The target was a Rieske (2Fe-2S) protein from Flavobacteriaceae, possibly just one domain of it.

Target sequence: MNFRFQLNLNLPEYNDLQFPGNSYATYNHGVRGVVIYNINNQQYAAFELSDPNHPPSSCSGMTVNGVIASCGCDDNEYNVITGELVDGEGEYTMQPYRVQRSGDLLEVFN

Starting minibinder: DEKEKELKKLLKEMKEINKELKKEGKKISLSKAIVKFQGKIQKLNPEIGVKIAEAIAERSPEATEEVIDLVEENI

Backbone model:
């Protein structure tokens, strides 16, 4: 799946991504959504919220609490810094997306 | 100060968790613990927290020992 979208960090909804340690989840992009995590204002991590160890379905879109993404279908949990499984069972890590920051604009793409 | 006391308490707890989980070979549980530890450190000392997040992002399996050392060196 090919996509590219931008977030204006000056808008209230996205402003938390101006601060390292914060994450933001959007469900308007990707297969079941995208989570973005601010490492240090220069490096960001971004991942697909469809549980990589579950076929896409109504329950497989993960929710984010802090730095943990949790699957609604099972007990799988992933950290949103690396996309690695931290609870549950599975062979696969979260699908990464690329992030570039230019001023106050973040661009997320595959 | 109160933040430094809490940092040292969290560090002591993480060292105990690391020792116990490594002894039992529970790598996934340790990964979750270290990520949660980063979150707690980030709230108390953002500069140290950022260094931990950078380490986790670069090499998660190797970051557990490096994360503990990193906090210890900076408090």
């Amino acid at each position: 799946m090919n996509f590219r979208f931008q977030l204006n960090l000056n808008l209230p909804e996205y402003n938390d991504l101006q601060f390292p340690g914060n994450s933001y989840a959007t469900y308007n992009h990707g297969v079941r959504g995208v989570v973005i995590y601010n490492i240090n204002n220069q490096q960001y991590a971004a991942f697909e919220l469809s549980d990589p160890n579950h076929p896409p379905s109504s329950c497989s879109g993960m929710t984010v609490n802090g730095v943990i993404a949790s699957c609604g279908c099972d007990d799988n949990e992933y950290n949103v810094i690396t996309g690695e499984l931290v609870d549950g069972e599975g062979e696969y890590t979260m699908q990464p997306y690329r992030v570039q920051r230019s001023g106050d604009l973040l661009e997320v793409f595959n | 100060d109160e933040k430094e006391k809490e940092l040292k308490k969290l560090l002591k707890e993480m060292k105990e968790i690391n020792k116990e989980l490594k002894k039992e070979g529970k790598k996934i549980s340790l990964s979750k613990a270290i990520v949660k530890f980063q979150g707690k450190i980030q709230k108390l000392n953002p500069e140290i927290g950022v260094k931990i997040a950078e380490a986790i992002a670069e090499r998660s399996p190797e970051a557990t020992e490096e994360v503990i050392d990193l906090v210890e060196e900076n408090i």

All structures and binding outcomes here were predicted, with no measured affinities behind them.

The first step changed the binder's glutamate 54 to leucine and alanine 57 to leucine. Glu54 had hydrogen-bonded to the target's Asn40, while Ala57 had grazed its Ile39, Ile81 and Thr82. So changed, the binder was predicted to bind far less strongly. No reliable complex emerged. Losing the hydrogen bond or crowding position 57 could each have been responsible.

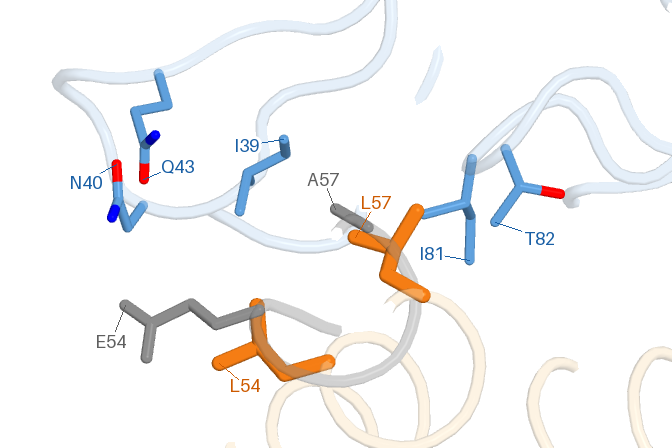
Alanine 57 and glutamate 54 to leucine near the target's Ile39, Asn40 and Ile81, with old side chains gray, new ones orange and target residues blue. Dashes in these pictures mark polar contacts in a single prediction; the text goes by what most predictions agree on, which may be fewer bonds.

Again from the starting design, lysine 32 went to threonine, valine 50 to isoleucine and glutamate 54 to arginine. Lys32 had formed salt bridges with the target's Glu77 and Asp87 and leaned on Val86. Val50 had met target Pro20 and Asn40, the latter also Glu54's partner. In silico, affinity declined steeply. The binder could not be placed with confidence. Threonine, short and neutral, could not have replaced the salt bridges, though any of the changes might have contributed.

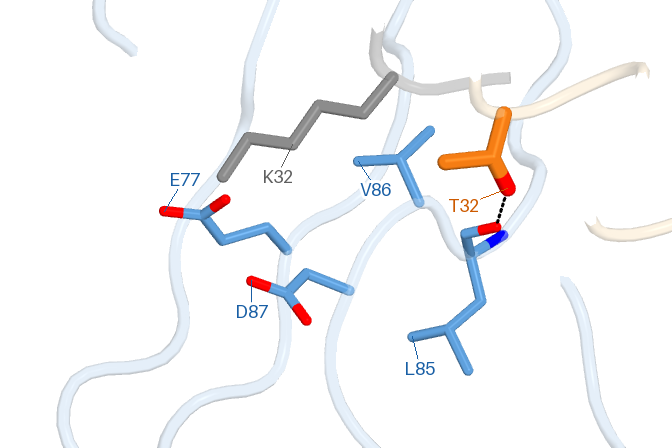
Lysine 32 to threonine, with the target's Glu77, Val86 and Asp87.

Next came isoleucine 28 to leucine, in the binder's second helix, where Ile28 had rested against the target's Val86. The prediction: a better binder, which became the current lead. Leu28 reached Leu85 and Asp87 as well as Val86. Branching farther from the backbone probably let the same hydrophobic bulk cover more of this target loop.

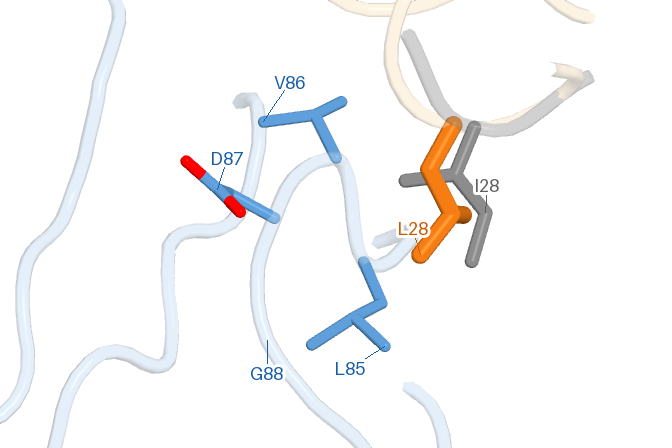
Isoleucine 28 to leucine beside target Leu85, Val86 and Asp87.

The following step changed leucine 28 to asparagine and serine 31 to asparagine. Leu28 had covered the target's Leu85 through Asp87, and Ser31 had brushed Val86. With these changes, the design was expected to bind less strongly. Asn28 kept only Val86, and Asn31 stayed as marginal as the serine. A polar amide probably suited this greasy patch poorly, although the two changes were not separated.

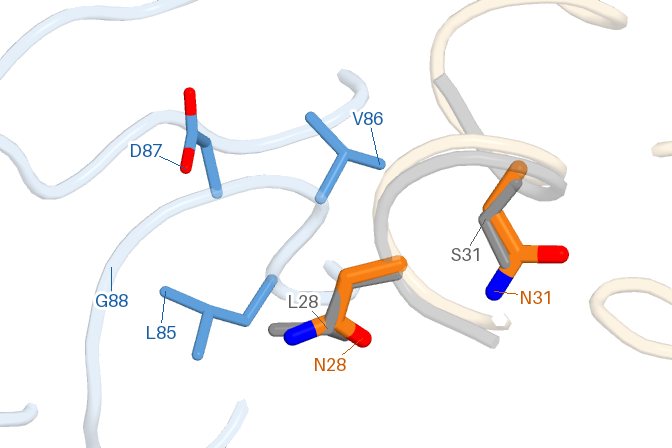
Leucine 28 and serine 31 to asparagine, with target Leu85, Val86 and Asp87.

Glutamine 38 to asparagine shortened a binder side chain that had only skimmed the target's Tyr37 and Ile81. Computed affinity declined relative to the current lead. Asn38 made the same faint contacts, but the binder's Gln42 lost its hydrogen bond to the backbone of target Pro20. The cost may therefore have been indirect.

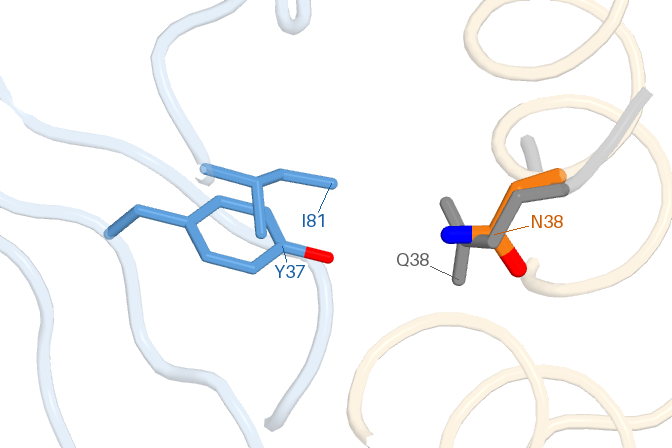
Glutamine 38 to asparagine near target Tyr37 and Ile81.

Glutamine 38 to glutamate was then paired with alanine 57 to aspartate. Both old residues had lain lightly against the target's Ile81, with Gln38 also near Tyr37 and Ala57 near Ile39 and Thr82. The modelled result: a far worse binder. No dependable pose was found. Burying charges beside hydrophobic residues is costly, which may explain it, but neither change was tested alone.

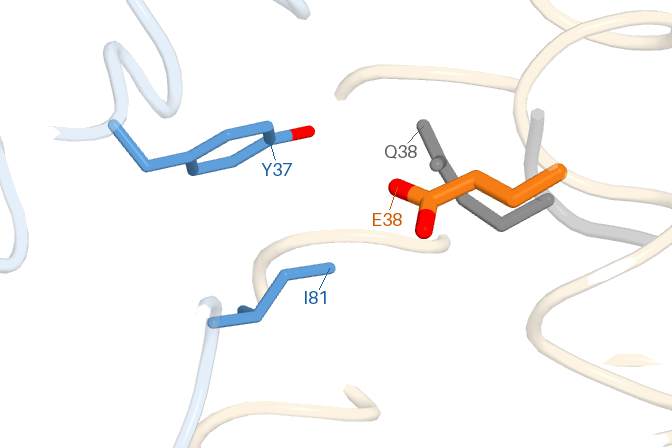
Glutamine 38 to glutamate near target Tyr37 and Ile81, with the variant laid onto the earlier design's pose.

Serine 60 to glycine removed a side chain, in the loop after the binder's third helix, that had hydrogen-bonded to the target's Glu84. This version was predicted to bind more strongly and became the current lead. Gly60 hardly met Thr82 and Glu84, but the binder's neighbouring Pro61 now settled against Glu84. Glycine's backbone freedom may have allowed a fit worth more than the lost bond.

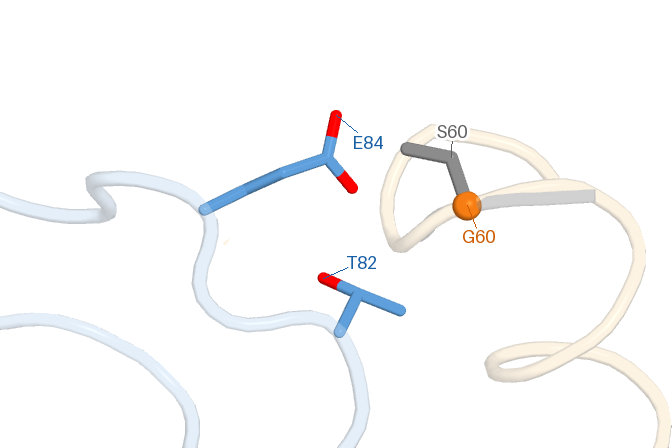
Serine 60 to glycine beside target Thr82 and Glu84.

In the third helix, alanine 53 went to leucine. Ala53 had been in slight contact with the target's Tyr37, Ile39 and Ile81. In silico, affinity fell below that of the current lead. Leu53 pressed against all of them, yet the binder's Gln42 lost contact with target Gly21. The extra bulk may have wedged the neighbouring surfaces apart.

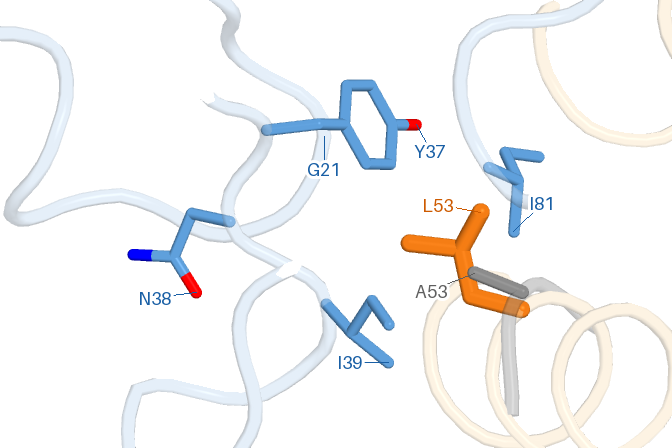
Alanine 53 to leucine among target Tyr37, Ile39 and Ile81.

One step combined lysine 32 to methionine, valine 35 to glutamine and alanine 53 to serine. On the target, Lys32 had engaged Glu77, Asp87 and Val86, Val35 had sat against Val67 and Asn79, and Ala53 had grazed Tyr37, Ile39 and Ile81. The prediction: a much worse binder. Met32 kept Val86 but lost the salt bridges. Gln35 gave up Val67 and hydrogen-bonded to Asn79, while Ser53 touched and hydrogen-bonded to Tyr37. The new bonds apparently could not repay the lost charge pairing and hydrophobic contact, though the blame could not be divided.

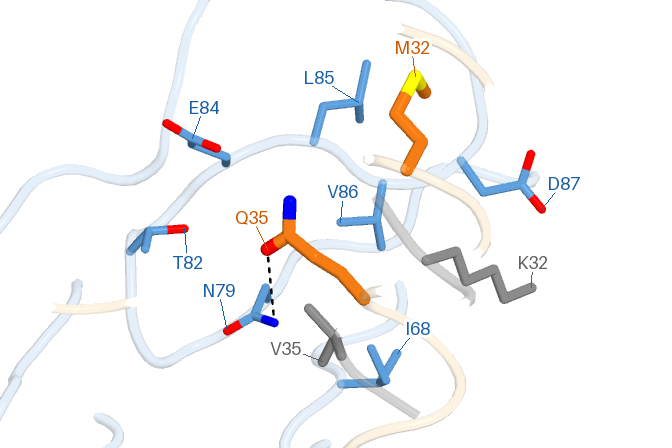
Valine 35 to glutamine and lysine 32 to methionine, with target Asn79, Val86 and Asp87.

Lysine 36 to leucine came together with proline 61 to glutamate. Lys36 had held no consistent target contact, and Pro61, in the fourth helix, had rested on the target's Glu84. With both changes, the binder was expected to bind more strongly, and it became the current lead. Leu36 gained a hydrophobic partner in target Ile68, and Glu61 made a backbone hydrogen bond to Glu84, despite their like charges. Target Tyr37 also gained a hydrogen bond from Gln38 and contact with Ala53. Either change could have helped, the second perhaps by providing the backbone NH that proline lacks.

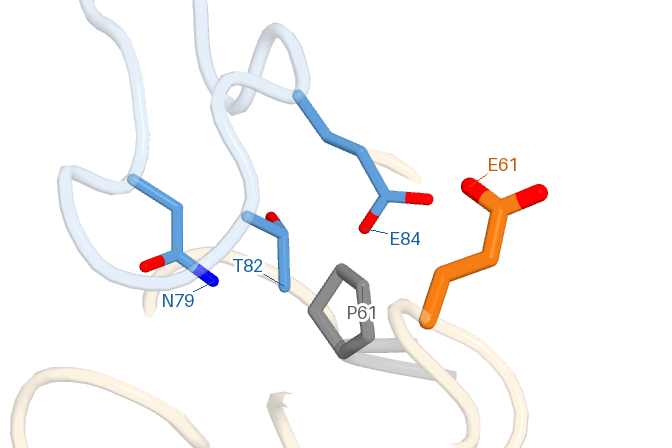
Proline 61 to glutamate, with target Asn79, Thr82 and Glu84.

Glutamine 42 to phenylalanine replaced a binder residue that had hydrogen-bonded to the backbone of target Pro20 and touched Gly21. Computed affinity dropped far below the current lead's. Phe42 lay against both residues but could not make the bond, suggesting that this exposed backbone needed a polar partner more than a ring.

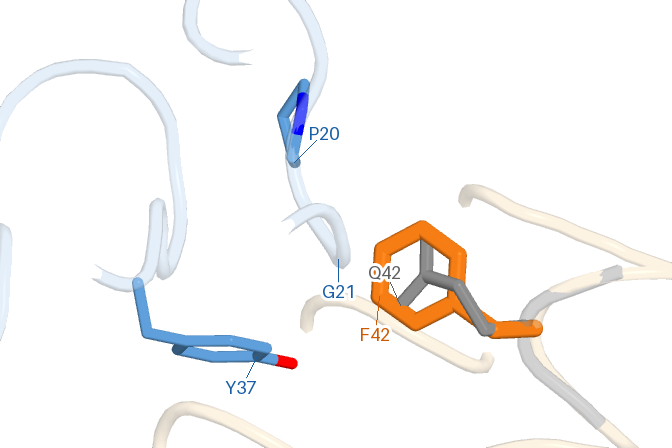
Glutamine 42 to phenylalanine beside target Pro20, Gly21 and Tyr37.

Glutamate 4 to arginine reversed a charge in the binder's first helix, where Glu4 had no regular contact with the target. The modelled result: essentially no change in binding, so the current lead stayed. Arg4 also remained clear of the target, presumably too distant to matter.

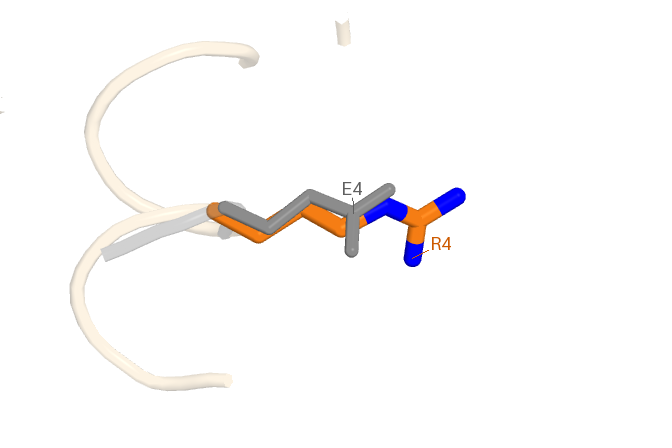
Glutamate 4 to arginine, with no target residue close enough to draw.

The next step changed glutamate 16 to lysine, lysine 27 to arginine and glycine 39 to alanine. None of these binder residues had touched the target consistently. The resulting design was predicted to bind more strongly and became the current lead. Only Ala39 gained a partner, target Val67, while the binder's Val35 now also reached Ile81. Lys32 lost its salt bridge to Asp87, and the Gln38 bond and Ala53 contact with Tyr37 faded. Alanine may have filled a small gap and steadied the helix, but its effect was not isolated.

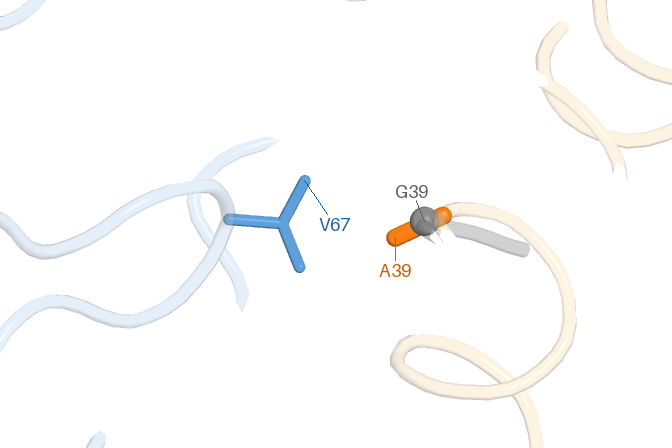
Glycine 39 to alanine next to target Val67.

Leucine 28 to tyrosine put a ring where the binder had contacted target Leu85, Val86 and Asp87. In silico, affinity declined sharply from the current lead. Tyr28 kept Leu85 and Val86 but lost Asp87. Elsewhere, the binder's Glu61 no longer sat close to the like charge of target Glu84, with no net benefit. The rigid ring probably fitted the loop less well than leucine.

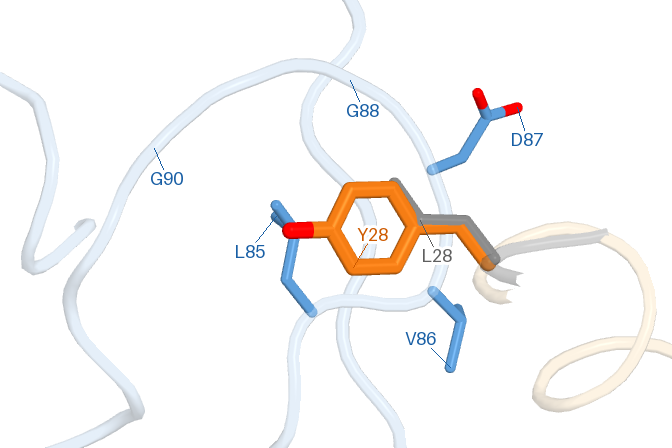
Leucine 28 to tyrosine along the target loop from Leu85 to Gly88.

Glutamate 54 to glutamine neutralized the binder residue that had hydrogen-bonded to target Asn40. The prediction: about the same binding, and the change was not carried forward. Gln54 preserved the bond and lay against Ile39 and Asn40, suggesting that the negative charge was dispensable.

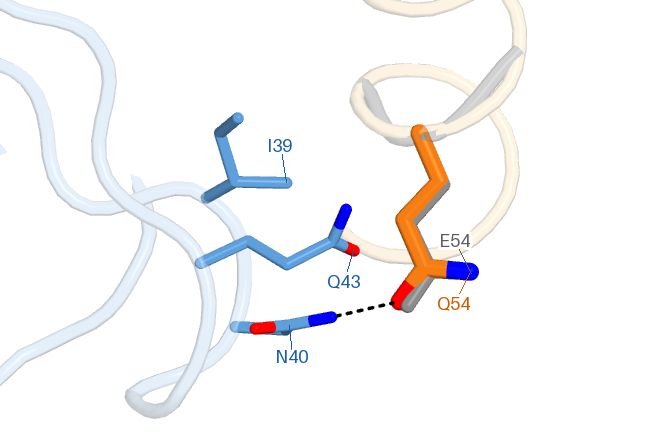
Glutamate 54 to glutamine, with target Ile39, Asn40 and Gln43.

Leucine 28 to phenylalanine was combined with valine 35 to isoleucine and glutamine 38 to glutamate. On the target, Leu28 had covered Leu85 through Asp87, Val35 had met Val67, Asn79 and Ile81, and Gln38 had skimmed Tyr37, Val67 and Ile81. So changed, the design was expected to bind far less strongly. Phe28 lost Asp87, Ile35 kept valine's partners, and Glu38 brushed only Tyr37 and Ile81. The binder's Leu36 also left target Ile68. The ring echoed the tyrosine result, but added bulk at 35 or charge at 38 might also have hurt.

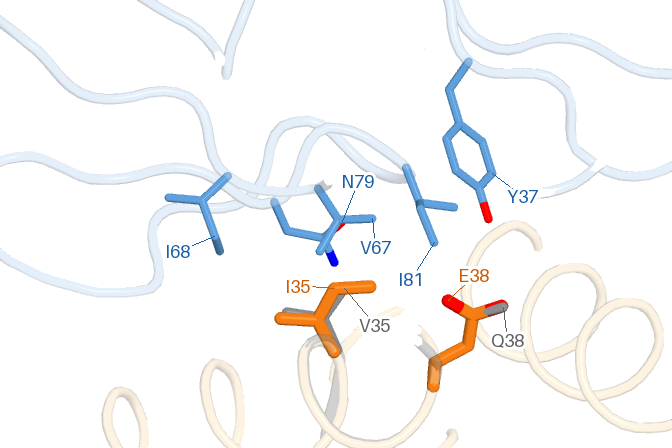
Valine 35 to isoleucine and glutamine 38 to glutamate, with target Tyr37, Val67, Asn79 and Ile81.

Glutamine 38 to valine altered the binder residue lying lightly against target Tyr37, Val67 and Ile81. Computed affinity fell well below the current lead's, by a large margin. Val38 made no lasting target contact, Leu28 lost Val86 and Asp87, and Val35 lost Ile81. Meanwhile Gln42 gained a hydrogen bond to Tyr37, and Glu54 moved against Asn40. The binder seemed to have shifted, though Gln38's faint contacts did not explain why.

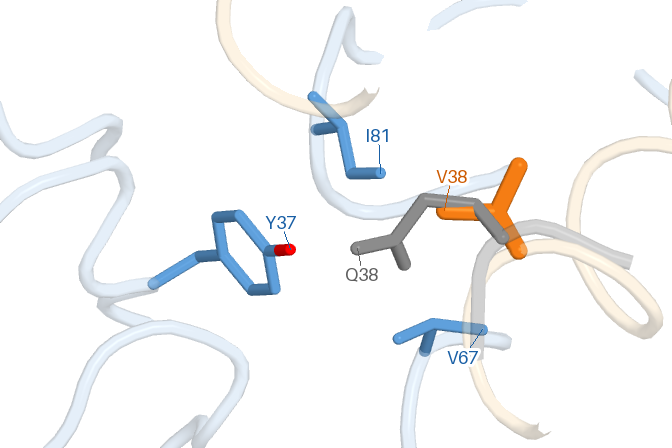
Glutamine 38 to valine near target Tyr37, Val67 and Ile81.

The best design overall carried isoleucine 28 to leucine, serine 60 to glycine, lysine 36 to leucine, proline 61 to glutamate, glutamate 16 to lysine, lysine 27 to arginine and glycine 39 to alanine. It was predicted to bind far better than the starting design, with a confidently modelled interface.

Final sequence: DEKEKELKKLLKEMKKINKELKKEGKRLSLSKAIVLFQAKIQKLNPEIGVKIAEAIAERGEEATEEVIDLVEENI

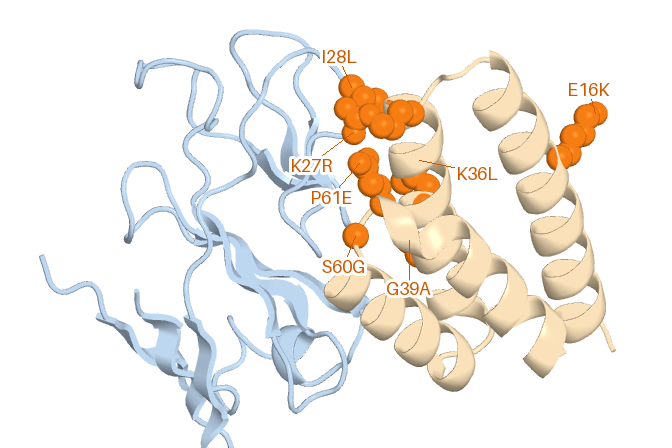
The final complex, with the target pale blue, the binder pale orange and side chains that differ from the start as orange spheres.

For this target, the predictions favored modest aliphatic side chains along the binder's second helix: Leu28 against the target's Leu85 through Asp87, Val35 against Val67, Asn79 and Ile81, Leu36 against Ile68, and Ala39 against Val67. From the third helix, Val50 covered target Pro20 and Asn40, and Ile56 met Ile81.

The favored polar anchors were Lys32 for the target's Glu77, Gln42 for the Pro20 backbone, and glutamate or glutamine at 54 for Asn40. Gly60 and Glu61 suited the stretch facing target Glu84, and Gln38 was best retained despite its light contacts.

The predictions argued against tyrosine at binder position 28, phenylalanine at 42, leucine at 53 and shorter side chains at 38. Less certainly, since these came only in combinations, they disfavored asparagine or phenylalanine at 28, losing the positive charge at 32, and placing bulk or charge at 57.